The target is extracellular matrix protein 1 from Cypriniformes.

Target sequence: MHLEPYFPPAKPSLENLNAICLHGNGRPRFPASSISSSHYGYFHRAGTAVNRVEVWFSECCQKGVTYGCQQIVCCAKQAWETALSLFCFEEYSAMTSAHECCEKQGEERWNCFERQAPNPTFQPLSGYRAPIVPLDMIFTWDPNTC

Starting minibinder: MTLARFRSLSEERRRFVVRRIADKVGAGDPKIRARVSDAILERVLERVYAEGGDIEVLLAVDAEFDEQ

Backbone model:
């Protein structure tokens, strides 16, 4: 499974929300079982960010029974920012030179990740069904900052 | 800083290390800090160490700690 077509995850928007919510089970996951126990590498850190954002997107999409599309996009944007912030923390924890976008601040960081995202329409991989990937942390959105 | 050194620190000093890394990556943004606690970041850092990661940014933090 190649990581490059799916990392960094694209920025959520009203234009891609439908694809985010309808096709999540068709987008790849990168379970830790394929990673050497002796090393922590870029693939593991970037794949973990994809796994996190997809689980959290699913949770945001489930809120659609209560909230409108703009709130769901806000939830997804917060999930996206959180997953990428954890990725950047892990990059600095593991190496001297972090991902190019992690060295930017504020909106410049988010714009950098958005420009590099290879799958802005959240297209699924044909024939793929995502496995359940357990996460060891909980995401909670803040609707007051929307 | 090595894993053995990090684990030998008091809980307060481990949180200081975590906060310094978070500040460097911009996780000091109040919105991000509200969603990711210091305890979560410490757990992530220990996982990176356990998987063989080296923490280059902690070399500078080590110098600050050694000056105490």

All structures and effects on binding described here are predicted by computation, not measured.

The first step, V44A/I55L, increases predicted affinity by a large margin. Binder Val44, in helix 4, lies against target Phe89 and Glu90, and alanine keeps only Glu90. Loop residue 55 loses a marginal contact with target Ser93, which binder Tyr49 now reaches. A smaller residue 44 may let the helix sit closer, although the two changes are not separated. This design becomes the parent, the base for further changes.

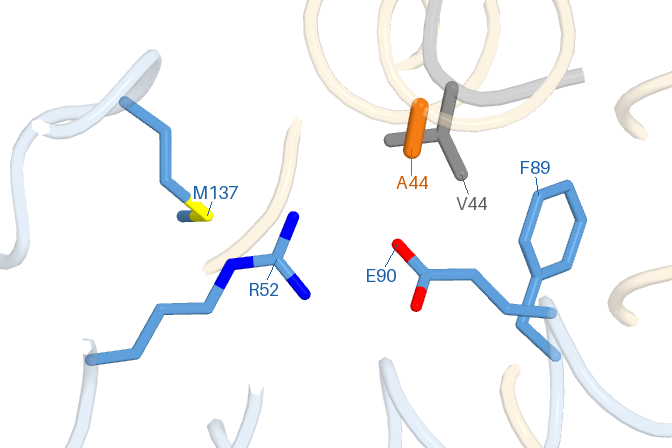
V44A is shown with target Arg52, Phe89, Glu90 and Met137, with the old side chain in gray, the new one in orange and target residues in blue. The close-ups each come from a single predicted structure, whose polar contacts are dashed; the discussion ignores those that don't recur across predictions.

With I21Q/R43F, computed binding goes down sharply. Binder Ile21, in helix 2, contacts target Phe89 and Tyr92, whereas glutamine retains only Phe89. Residue 43 grazes target Asp136 before and after, and binder Tyr49 loses target Ser93. A polar amide is plausibly a poor substitute for isoleucine against aromatic rings. The parent is kept.

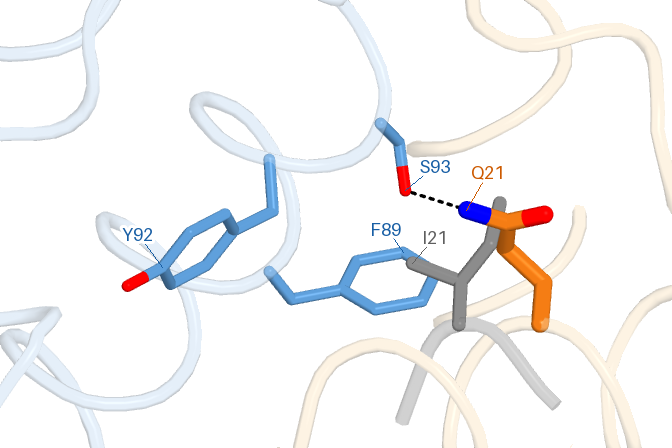
I21Q is shown with target Phe89, Tyr92 and Ser93.

A44L/D54E is predicted to bind much worse and is discarded. Binder residue 44 trades target Glu90 for Leu86, which binder Val36 also picks up. In the binder loop, Asp54 rests on target Met95, but glutamate only brushes Ser93 and Ala94. The rearranged contacts suggest that leucine displaces helix 4.

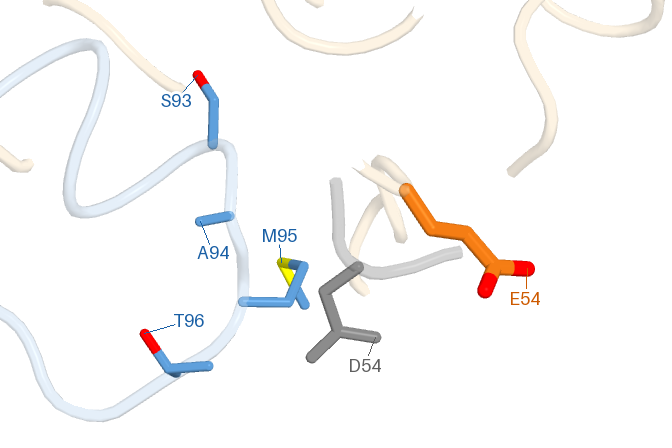
D54E is shown with target Ser93, Ala94, Met95 and Thr96.

K24R/L41I comes out far behind in the prediction, with no reliable placement on the target. In the parent, which stays, binder Lys24 lies along target Tyr92 and binder Leu41 meets Phe89. Both changes preserve chemical character, so shape may be at issue: arginine has a broader tip, and isoleucine branches nearer the backbone.

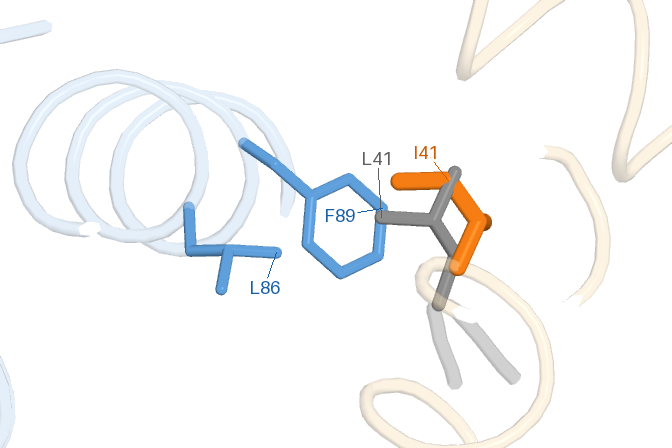
L41I is shown with target Leu86 and Phe89.

For A27V/Y49L, computed binding goes up, and both changes are carried forward. Binder Ala27, in a loop, has no stable partner, while the larger valine reaches target Ser85. Leu49 gives up the tyrosine's contact with target Ser93. Elsewhere, binder Val18 and Ala44 gain target Phe89, and binder Leu55 gains Ala94, so the benefit may come from better overall seating.

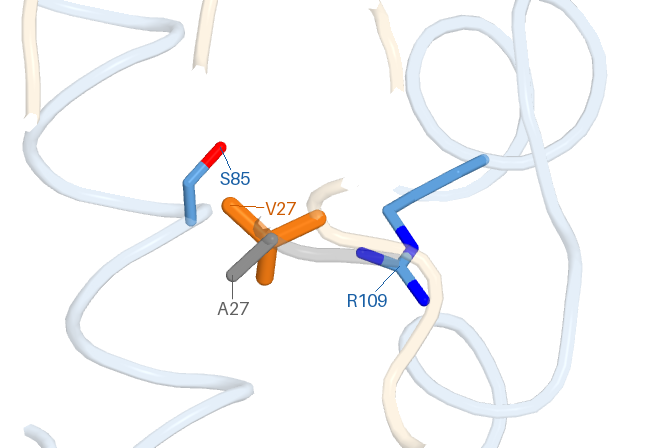
A27V is shown with target Ser85 and Arg109.

Predicted affinity decreases steeply with V25M/L41I, and the binding position becomes uncertain. The parent's Val25, in helix 2, sits against target Cys88, Phe89 and Tyr92, with a backbone hydrogen bond to Arg109. Methionine may be too long here. However, L41I is common to both unplaced variants so far and could account for the loss alone. Neither change is kept.

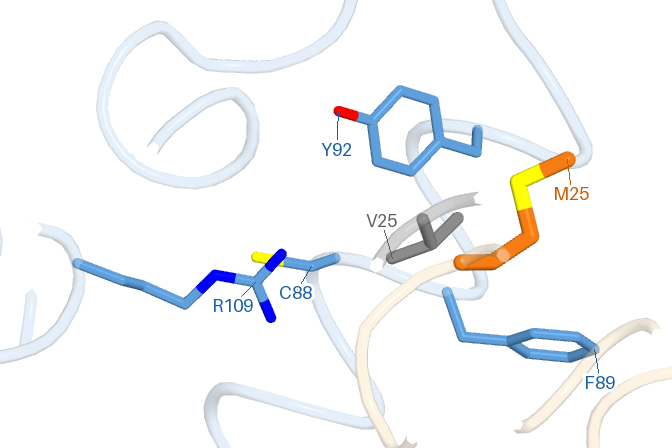
V25M is shown with target Cys88, Phe89, Tyr92 and Arg109.

I40D/L45F, both in helix 4, is predicted to bind more weakly and is dropped. Binder residue 40 still touches target Met137, but now sets a charge against that nonpolar side chain. Phe45 makes fuller contact with target Phe89 and Ser93 than leucine does. The cost of shielding aspartate from water may outweigh this extra packing.

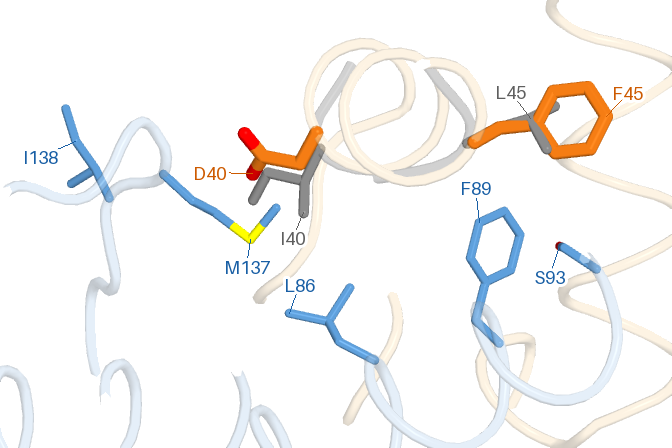
I40D and L45F are shown with target Leu86, Phe89, Ser93 and Met137.

A44L/E51R falls far behind the parent in the prediction. Binder Leu44 keeps target Phe89 but exchanges Glu90 for Leu86 and Met137, again suggesting a displaced helix. Further along helix 4, Arg51 preserves the hydrogen bond to target His44 but loses the salt bridge that glutamate makes with target Arg45. Binder Ala22 also loses target Phe89.

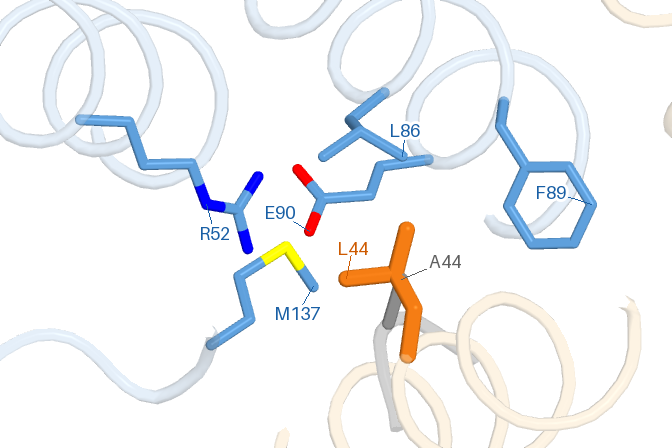
A44L is shown with target Leu86, Phe89, Glu90 and Met137.

R35Q/R43H leaves predicted affinity about the same, and the parent stands. Binder Arg35, in helix 3, contacts target Gln78, forms a salt bridge with Glu81 and hydrogen-bonds to Thr82. Glutamine instead bonds to Gln78 and the Thr140 backbone. Binder His43 keeps arginine's bond to the target Asp136 backbone and adds contacts with that side chain and Met137. These new interactions may offset the lost salt bridge.

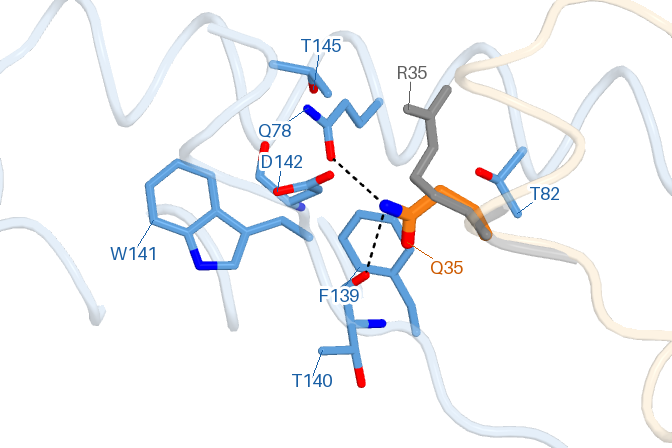
R35Q is shown with target Gln78, Thr82 and Thr140.

I21W/R35H is predicted to bind far more weakly and is set aside. The complex cannot be modelled with confidence, so the new contacts are unknown. Tryptophan may crowd target Phe89 and Tyr92, and histidine may lack the reach and flexibility to replace binder Arg35 near target Glu81 and Thr82.

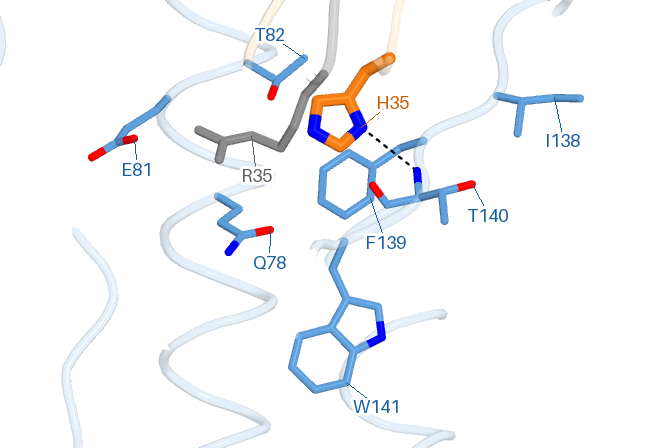
R35H is shown with target Gln78, Glu81, Thr82 and Thr140.

Computed binding is essentially unchanged by V27T/R47M, which is not adopted. Binder Thr27 loses valine's contact with target Ser85. In helix 4, binder Arg47 bonds to target Thr48 and pairs with Asp136, but also lies near the like charge of Arg52. Methionine instead rests against target His44, Thr48 and Glu90. Relief of repulsion may balance the lost polar bonds.

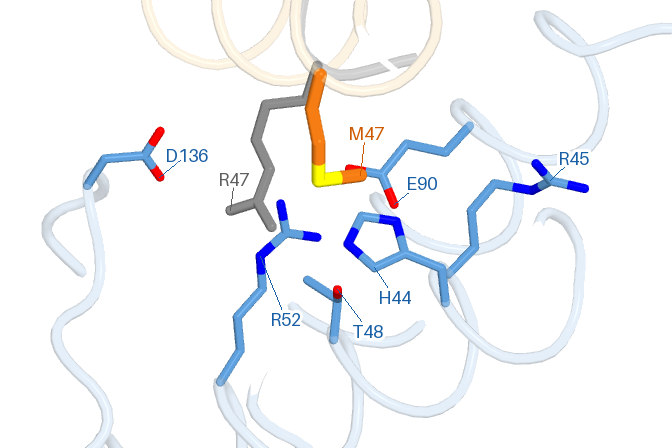
R47M is shown with target His44, Thr48, Arg52, Glu90 and Asp136.

R35V/L45R produces a large decrease in predicted affinity and no dependable pose, so the parent remains. Valine cannot supply the polar bonds of binder Arg35. At binder position 45, arginine introduces a charge where leucine lightly touches target Phe89 and Ser93. Either could be responsible.

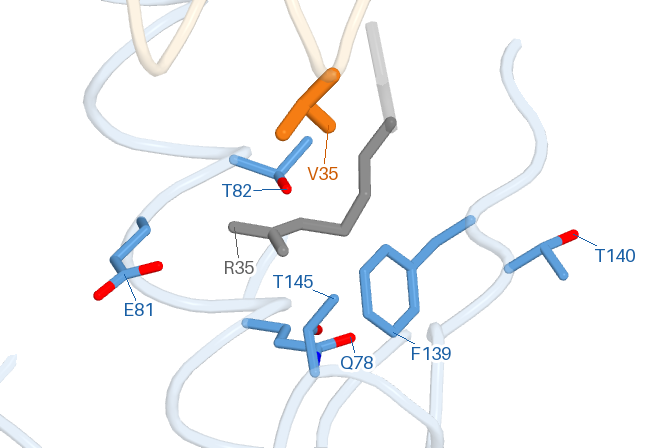
R35V, laid onto the parent's pose, is shown with target Gln78, Glu81 and Thr82.

With I40F/A44Y, the design is predicted to bind much worse, and its placement is unresolved. Aromatic rings replace binder Ile40, beside target Met137, and binder Ala44, beside target Phe89 and Glu90. The result fits the inference that position 44 has little room, though Phe40 may contribute. Both changes are dropped.

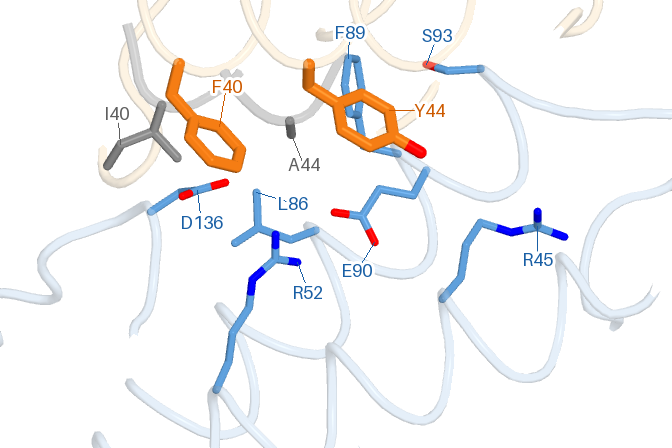
A44Y and I40F are shown with target Leu86, Phe89 and Glu90.

Computed binding goes down with V18L/L41F, and the parent is retained. In helix 2, binder Leu18 makes less contact with target Phe89 than valine does. Binder Phe41 keeps Phe89 and adds target Leu86, without net benefit. Together with the isoleucine variants, this suggests that leucine's shape suits position 41.

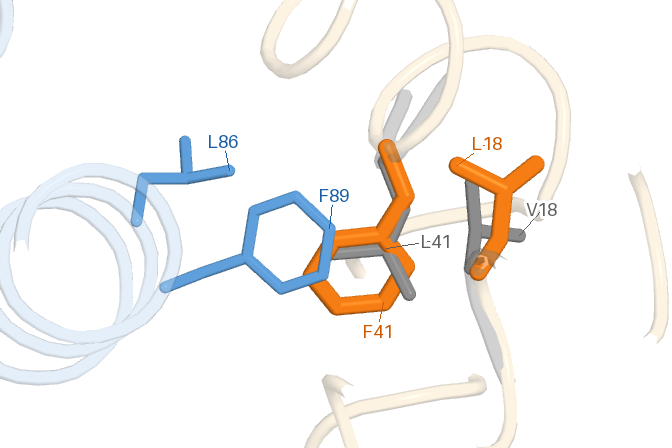
L41F and V18L are shown with target Leu86 and Phe89.

V18L/R35A comes out far behind in the prediction and is not kept. Binder Leu18 again only skims target Phe89. Binder Ala35 loses arginine's polar bonds and makes only faint contact with target Thr82 and Thr140. Since the design with glutamine holds level, position 35 appears to need a long, flexible hydrogen-bonding group more than a charge.

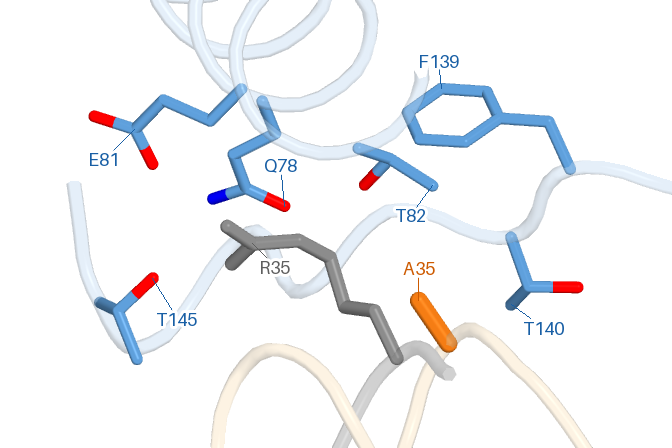
R35A is shown with target Gln78, Glu81, Thr82 and Thr140.

Predicted affinity decreases greatly with V48Y/V57E, and no trustworthy complex emerges. The parent, which is kept, fits Val48 of helix 4 against target Glu90, Ser93 and Ala94, and Val57 of helix 5 against Tyr92. Tyrosine may overfill the first site, while glutamate puts a charge beside an aromatic ring at the second.

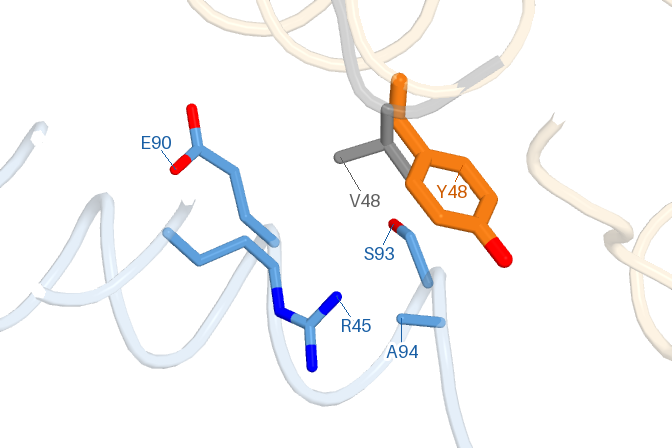
V48Y is shown with target Arg45, Glu90, Ser93 and Ala94.

V25A/R47H is predicted to bind more tightly and becomes the parent. Binder Ala25 gives up target Cys88 and Phe89 but keeps Tyr92 and the backbone bond to Arg109. Binder His47 loses arginine's bonds and only grazes target Arg52, Glu90, Asp136 and Met137. Binder Val18 and Leu55 also lose their contacts, so added contact does not explain the gain. Less crowding at 25 or less repulsion at 47 might, although the design with neutral Met47 shows no gain.

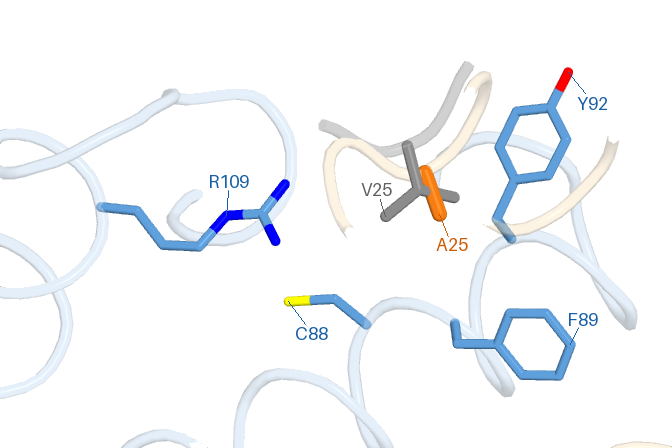
V25A is shown with target Cys88, Phe89, Tyr92 and Arg109.

The best design overall carries V25A/A27V/V44A/R47H/Y49L/I55L. It is predicted to bind far better than the starting design, with a confidently modelled interface.

Final sequence: MTLARFRSLSEERRRFVVRRIADKAGVGDPKIRARVSDAILERALEHVLAEGGDLEVLLAVDAEFDEQ

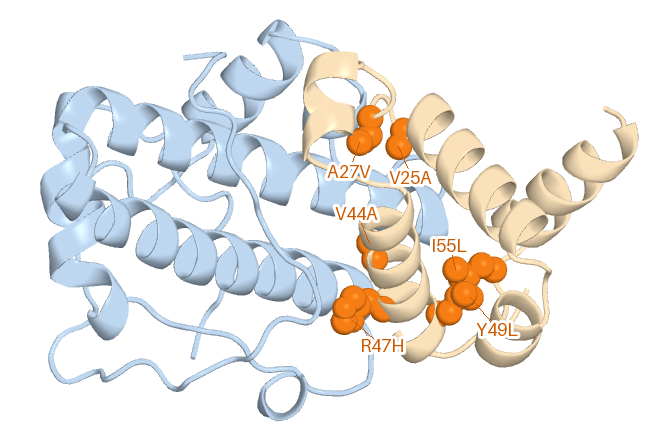
The final complex is shown with the target in pale blue, the binder in pale orange and side chains that differ from the start as orange spheres.

The predictions favor a binder that surrounds target Phe89 and Tyr92 with compact, mostly nonpolar side chains: Ile21, Ala22 and Ala25 from helix 2, and Leu41, Ala44 and Leu45 from helix 4. Binder Lys24 lies along Tyr92, Ile40 covers target Leu86 and Met137, Val48 meets Glu90 and Ala94, and Val27 reaches Ser85. Around this core, the predictions favor arginine or glutamine at binder position 35, near target Gln78, and glutamate at 51, facing target His44 and Arg45. Arginine or histidine at 43 bonds to the target Asp136 backbone, and position 47 needs no positive charge.

The modelled results argue against added bulk at binder positions 21, 25, 44 and 48, replacement of Leu41, charge at 40 or 45, and short side chains at 35. Because every step combines changes, these preferences are inferences, best supported at the repeatedly varied positions 35, 41 and 44.